User: My target is an HTH-type transcriptional regulator from Lentibacillus: MYNSVTEDITNKIILEFAKTIEMFGFSTSEARLFVYLYLQDQPKTLDDMSKAFGKSKTTMSTSIRNLSNNGLVTLVWKKGVRKDLYEANKALFKTFMDGYISKWIEASSDQTNTLKQIQQDVEKRDTKELSKTYDDLADIIDFHQQIEISFNKLAHN

My starting design is a 90-residue minibinder: MSEFREELRDIIDFLESYEEIKRLDPAEREALRKLIRRLKAVLEADSPDIKREIREVVTESQDQYLRMSGRDKVIEDIFEDLYEMVEEDD

A model of the two together, with the target as the first chain:
């Protein structure tokens, strides 16, 4: 009775907040699981998650591993409790933005380095057939450098 | 198995799960793996000196963690529980 009203509101929050989390690159299942855990007053077991979502514990475990790898969820130590307990990281802005910014900076730098190596190979061949490719490549490298510059500005603030 | 041994087993099991799931740099992972190995050895030996042996493991592991730049609150809470387990009755 009391839980029925709370479940309805919780489900609405899960559906809406999960959209934002998906924009950070998480699956629908992972996003919904994170919001569910974020809204809980206490850490939850895989059994709790399995019941809440009507999914197997194996499915929940897979989602939990990815969320944990990205710093969204952590394992909780509670004396006397043998089952693994999980909770969502409550520092929302830091959790999502710091990791996201760092991933983009690293990826953009790695891609730029690889693209510059390709550019050197194109230069060594020095043929008219590759002239357009060289120009396109320069534009692509410039794009990646602008991504890196933009995300570094965000990281400073 | 006594409640003491069950509690030590529970801590070991938790630390194994934690090491599998937590993203750790190489130094942190090595320190955690060492802690797990030493606690398992103490549990397996089950000597009359088990509390003293646990205290030695925790003290040495805690010193290693204190020299790391990052502090892990989960590991610190585990150290607190281990010290509590081996406190002498007064």
């Amino acid at each position: 009775m009391y839980n029925s009203v709370t479940e309805d509101i919780t489900n609405k929050i899960i559906l809406e907040f999960a959209k934002t989390i998906e924009m950070f690159g998480f699956s629908t299942s992972e996003a919904r699981l994170f919001v569910y855990l974020y809204l809980q007053d206490q850490p939850k077991t895989l059994d709790d998650m399995s019941k809440a979502f009507g999914k197997s514990k194996t499915t929940m475990s897979t989602s939990i591993r990815n969320l944990s790898n990205n710093g969204l969820v952590t394992l909780v130590w509670k004396k006397g409790v043998r089952k693994d307990l999980y909770e969502a990281n409550k520092a929302l802005f830091k959790t999502f933005m710091d990791g996201y910014i760092s991933k983009w900076i690293e990826a953009s730098s790695d891609q730029t380095n690889t693209l510059k190596q390709i550019q050197q190979d194109v230069e060594k061949r020095d043929t008219k057939e590759l002239s357009k490719t060289y120009d396109d490549l320069a534009d692509i490298i410039d794009f990646h450098q602008q991504i890196e510059i933009s995300f570094n500005k965000l990281a400073h603030n | 198995m006594s409640e003491f041994r069950e509690e030590l087993r529970d801590i070991i099991d938790f630390l194994e799960s934690y090491e599998e799931i937590k993203r750790l740099d190489p130094a942190e992972r090595e320190a955690l793996r060492k802690l797990i190995r030493r606690l398992k050895a103490v549990l397996e030996a089950d000597s009359p000196d088990i509390k003293r042996e646990i205290r030695e493991v925790v003290t040495e592991s805690q010193d290693q963690y204190l020299r790391m730049s990052g502090r892990d609150k989960v590991i610190e809470d585990i150290f607190e529980d281990l010290y509590e387990m081996v406190e002498e009755d007064d």

How does it sit on the target?

Model: All structures and outcomes here are computed predictions, untested by experiment. The binder uses helices 1 and 4. Its Ile11, Phe14 and Ile78 surround target Trp77, to which its Asp81 hydrogen-bonds. Binder Phe14 and Tyr18 cover target Leu75, and binder Ile21 meets target Tyr86. Salt bridges link binder Glu6 and Asp10 to target Arg82, Glu7 to target Lys79, and Glu20 to target Arg65.

User: What happens to binding in the Glu7Phe+Asp81Trp mutant?

Model: It is predicted to go down. The aromatic replacements remove the carboxylates that engage target Lys79 and Trp77. No reliable pose emerges, and neither replacement can be blamed individually.

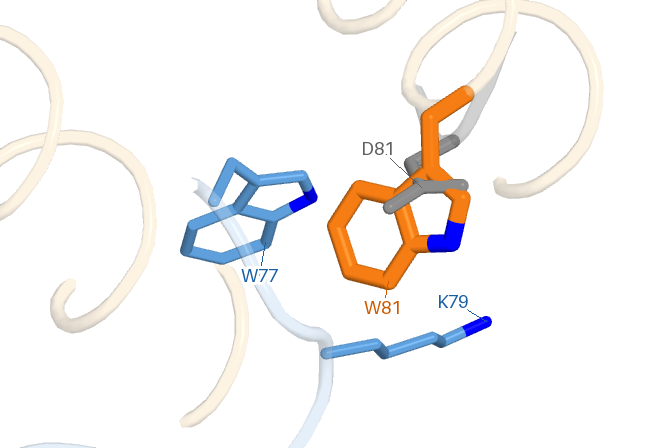
Asp81Trp laid onto the earlier pose near target Trp77 and Lys79, with the old side chain gray, the new one orange and target residues blue. The close-ups each come from a single predicted structure, whose polar contacts are dashed; a bond that most other predictions lack is treated as absent in the text.

User: Does Glu7Asp+Asp10Lys+Ser17Val undermine what the starting design does well?

Model: Yes, predicted binding falls. The placement is uncertain, but Lys10 puts a positive charge where aspartate pairs with target Arg82, and Val17 cannot reproduce serine's hydrogen bond to target Asp84. Either could contribute.

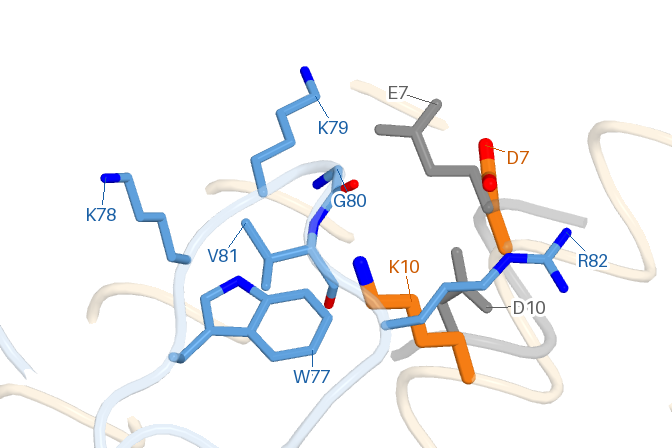
Asp10Lys and Glu7Asp beside target residues Trp77 through Arg82.

User: What does Ile78Ser do to the strength of the complex?

Model: It weakens the modelled complex. There is no dependable pose to inspect, but a small polar serine probably cannot replace isoleucine's hydrophobic contact with target Trp77.

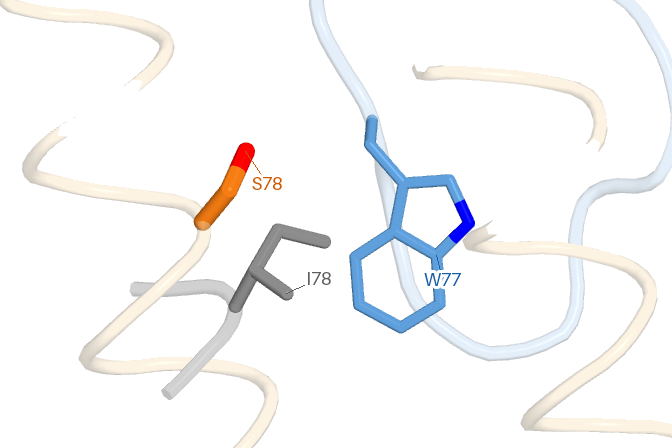
Ile78Ser beside target Trp77.

User: Should I prioritize Glu7Asp+Val74Ser when choosing binders to make?

Model: Yes, predicted binding rises, making this the current lead. Binder Val74 only grazes target Leu75, whereas Ser74 rests against target Trp77 and hydrogen-bonds to its backbone. The shorter Asp7 gives up the salt bridge to target Lys79. Serine's new bond is a plausible source of the gain, though the replacements arrive together.

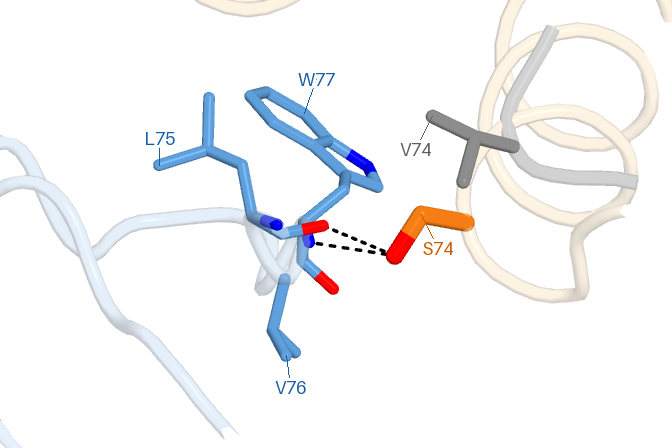
Val74Ser with target Leu75, Val76 and Trp77.

User: Is Phe14Ile+Ile78Leu predicted to be the better binder?

Model: No, it is predicted to be far worse. In the current lead, Phe14 spans target Leu75, Val76 and Trp77, and Ile78 supports that same tryptophan. Both replacements remain hydrophobic, suggesting that size and shape matter, but the mutant has no trustworthy pose to confirm this.

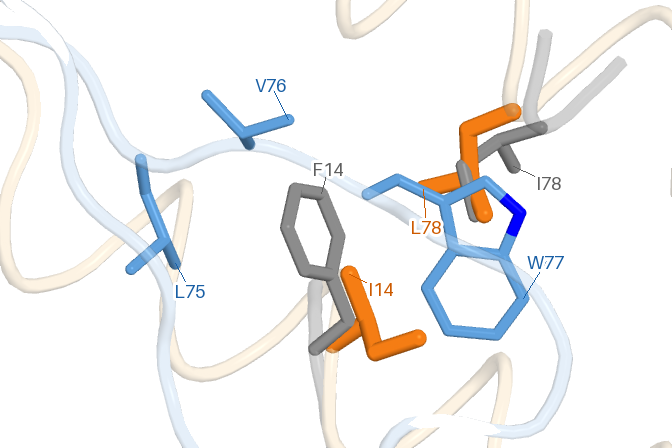
Phe14Ile+Ile78Leu laid onto the earlier pose, with target Leu75, Val76 and Trp77.

User: What happens to binding with Ile11Ala?

Model: It is expected to drop. Binder Ile11 lies against target Trp77, and alanine's methyl group is probably too short to substitute, although the mutant's placement is unresolved.

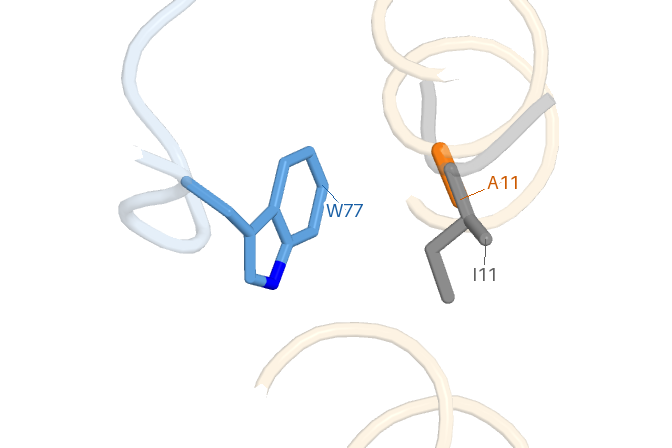
Ile11Ala beside target Trp77.

User: Does Arg23Lys undermine the current lead?

Model: No, it keeps pace in the prediction. This binder loop position stays positive and goes from brushing target Asn69 to resting against it, with no evident benefit. Arg23 stays.

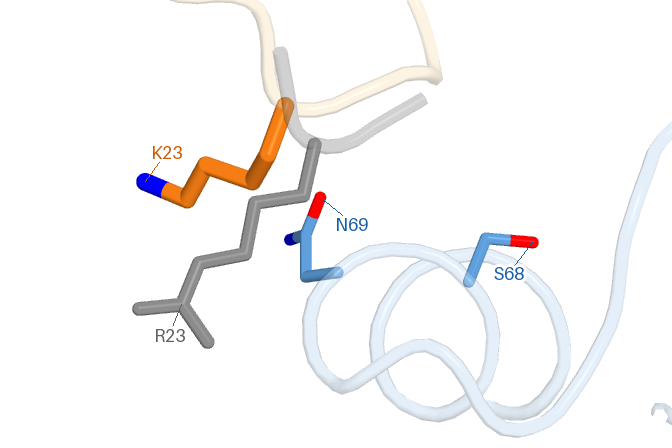
Arg23Lys with target Ser68 and Asn69.

User: What does Lys22Met do to the strength of the complex?

Model: It is predicted to strengthen it, and joins the current lead. Binder Lys22 only skims target Ser68 and Thr74, while methionine settles against Thr74, on a strand. An uncharged, flexible chain is probably easier to bury there.

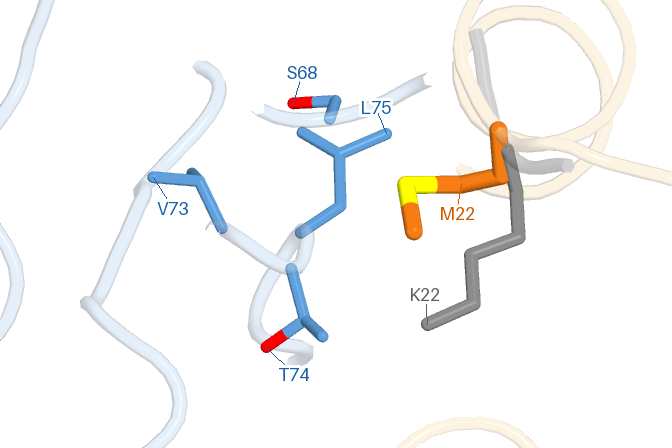
Lys22Met with target Ser68, Val73, Thr74 and Leu75.

User: Should I prioritize Ile21Arg?

Model: Yes, computed binding rises, and it is carried forward. Isoleucine leans on target Leu75 and Tyr86; arginine instead forms a salt bridge with target Asp84 and a hydrogen bond to Tyr86. These apparently outweigh the like charge of nearby target Arg65. Meanwhile, binder Met22 gains contact with Leu75, and binder Ser17 loses its hydrogen bond to Asp84.

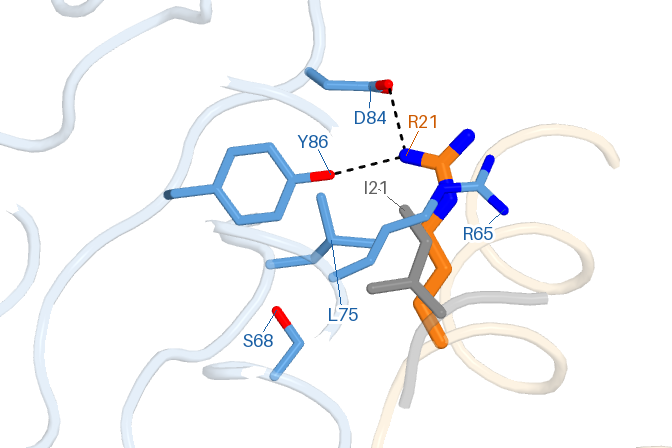
Ile21Arg with target Arg65, Leu75, Asp84 and Tyr86.

User: Is Asp10Met+Ser17Met+Arg23Gln predicted to be the better binder?

Model: No, it is predicted to be worse. Met10 lies along target Gly80, Val81 and Arg82 but forfeits the Arg82 salt bridge. Met17 presses against target Leu75 and Asp84, while binder Arg21 loses its bridge to Asp84. Gln23 remains peripheral. The added packing, and a new bridge from binder Glu84 to target Lys79, seem insufficient compensation.

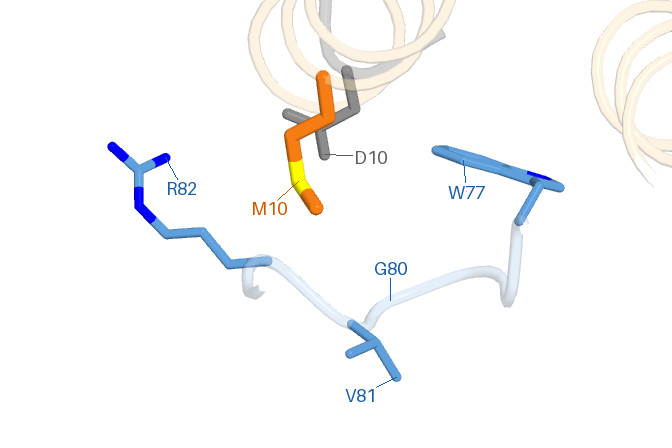
Asp10Met with target Trp77, Gly80, Val81 and Arg82.

User: What happens to binding with Asp10Gln+Ser74Val?

Model: It is predicted to go down. Gln10 trades the salt bridge with target Arg82 for hydrogen bonds to the target backbone at Lys78, Gly80 and Val81. Val74 loses serine's bond to the backbone of target Trp77. This fits a useful role for Ser74, but again does not isolate it.

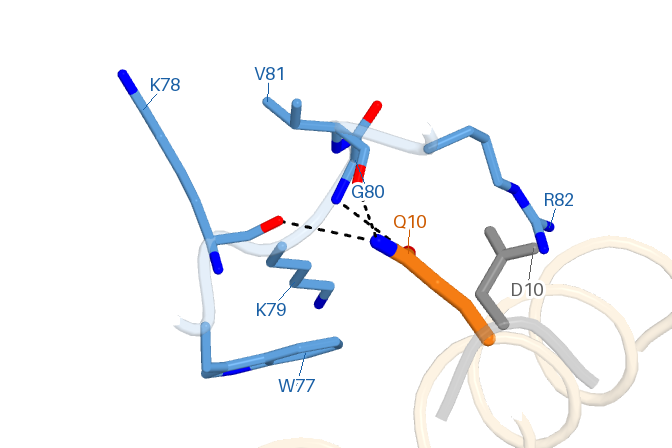
Asp10Gln beside target residues Trp77 through Arg82.

User: Does Glu87Asp undermine the current lead?

Model: No, predicted binding holds level. Neither acid makes lasting contact with the target from this binder loop, and the replacement is not kept.

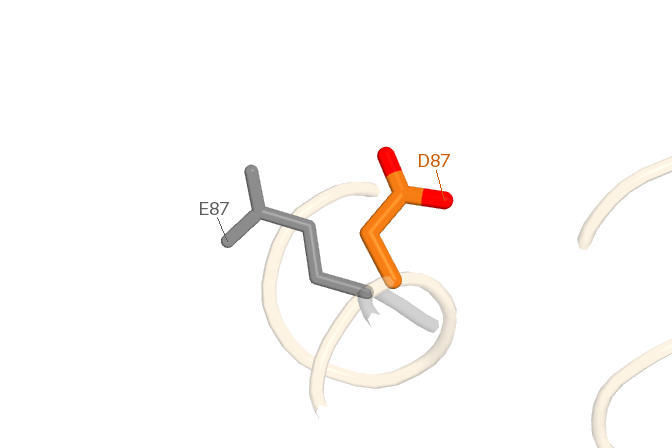
Glu87Asp, with no target residue close enough to draw.

User: What does Ile11Ala do to the strength of the complex on the current lead?

Model: It weakens the modelled complex again. This time the contacts can be read: alanine hardly reaches target Trp77, supporting the inference that binder position 11 needs hydrophobic bulk.

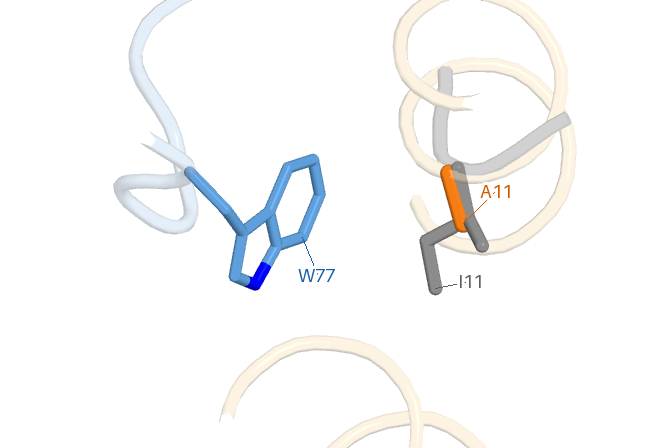
Ile11Ala with target Trp77.

User: Should I prioritize Asp46Gly?

Model: No, predicted binding falls. Neither residue steadily touches the target, so contacts do not explain the result. Glycine might loosen this binder loop, but that is conjecture.

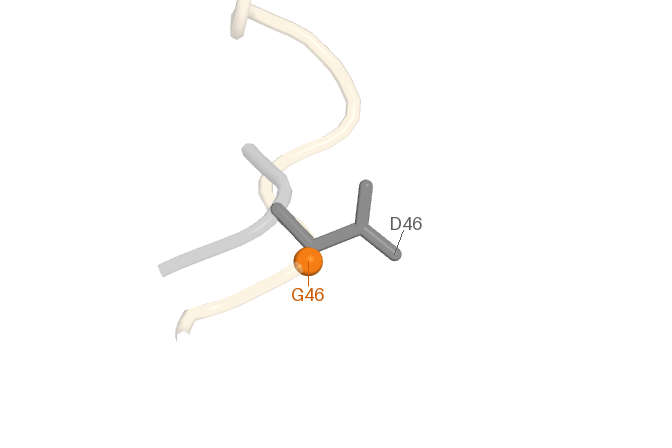
Asp46Gly, with no target residue near enough to show.

User: Is Ser17Lys+Met68Val+Glu76Phe predicted to be the better binder?

Model: Yes, it is predicted to be better and becomes the current lead. Binder Ser17 only brushes target Leu75, whereas Lys17 forms a salt bridge with target Asp84, joining binder Arg21. Binder positions 68 and 76 have no persistent target contact before or after. The new charge pair is the visible explanation, though the other replacements may contribute indirectly.

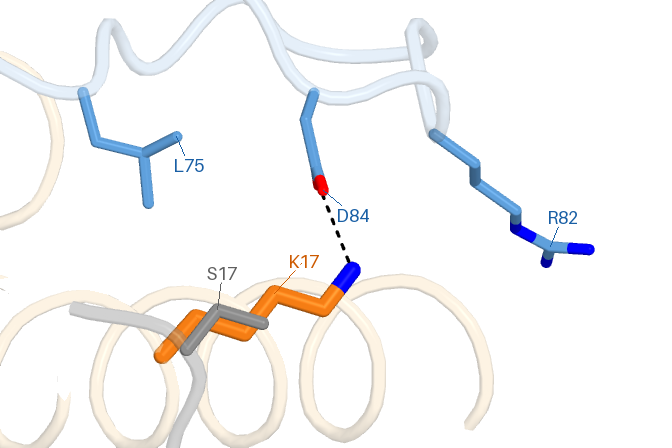
Ser17Lys with target Leu75, Arg82 and Asp84.

User: What happens to binding with Glu44Ala?

Model: It is expected to stay put. This position on binder helix 2 is off the interface with either side chain. Binder Arg23 picks up contact with target Asn70, to no clear advantage, and Glu44 is retained.

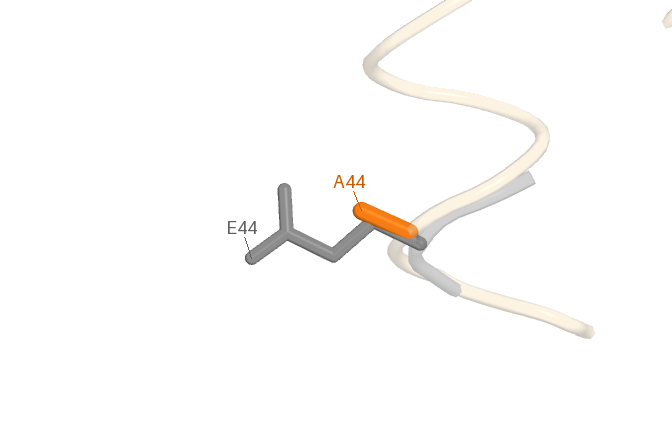
Glu44Ala, with no target residue within drawing range.

User: Does Arg23Pro+Arg33Gln+Val86Ala undermine the current lead?

Model: No, it is predicted to keep pace, though it is not adopted. Pro23 swaps arginine's glancing contacts for a seat against target Gly71, while binder Met22 loses its contact with target Leu75, so these changes may cancel. Binder positions 33 and 86 make no sustained target contact either way.

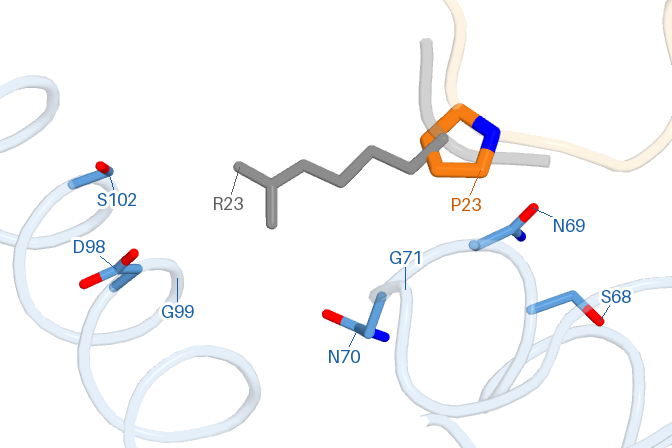
Arg23Pro with target residues including Ser68, Asn69, Asn70 and Gly71.

User: What does Ile78Val do to the strength of the complex?

Model: Nothing notable is predicted, so Ile78 stays. Valine still lies against target Trp77, suggesting that a smaller branched hydrophobe suffices where serine does not. Binder Ser74 loses its hydrogen bond and packing with Trp77, perhaps offset by new contacts from binder Arg23 to target Asn70 and binder Asp81 to target Lys79.

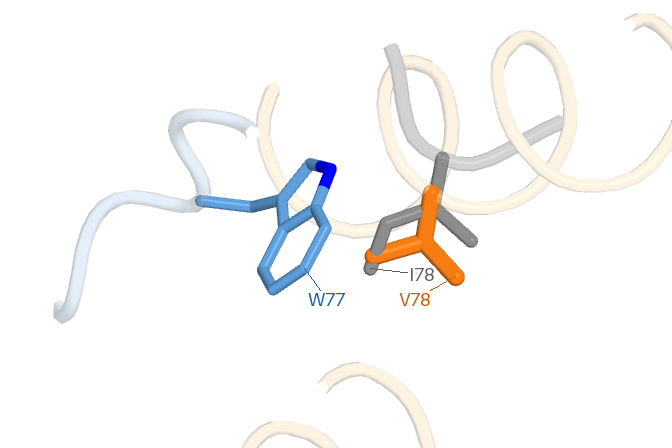
Ile78Val beside target Trp77.

User: Which design comes out best overall?

Model: The one carrying Glu7Asp+Ser17Lys+Ile21Arg+Lys22Met+Met68Val+Val74Ser+Glu76Phe. It is predicted to bind far better than the start, with a confidently modelled interface.

Its sequence is: MSEFREDLRDIIDFLEKYEERMRLDPAEREALRKLIRRLKAVLEADSPDIKREIREVVTESQDQYLRVSGRDKSIFDIFEDLYEMVEEDD

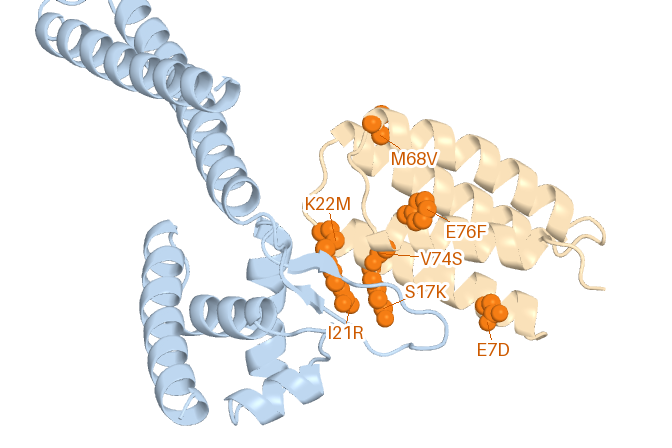
The whole final complex, with the target pale blue, the binder pale orange and side chains that differ from the start as orange spheres.

User: What does this target want from a binder?

Model: The predictions favor a fitted hydrophobic surface over target Leu75, Val76 and Trp77. On the binder, that means a bulky Ile11, aromatic Phe14 and Tyr18, and isoleucine or valine at 78, with Met22 extending the patch toward target Thr74.

Around that patch, they favor matched polar partners: Ser74 bonding to the target backbone, Asp81 to target Trp77, an acidic Asp10 facing target Arg82, and long, positive Lys17 and Arg21 facing target Asp84. Of these, only Arg21 is supported by a replacement made alone.

They disfavor alanine at binder position 11, serine at 78, glycine at 46 and especially reshaping 14 and 78 together. Mutants that give up the Asp10 charge also fare worse, even when they add other contacts. Binder positions 23, 33, 44, 86 and 87 appear tolerant, but offer no predicted gain.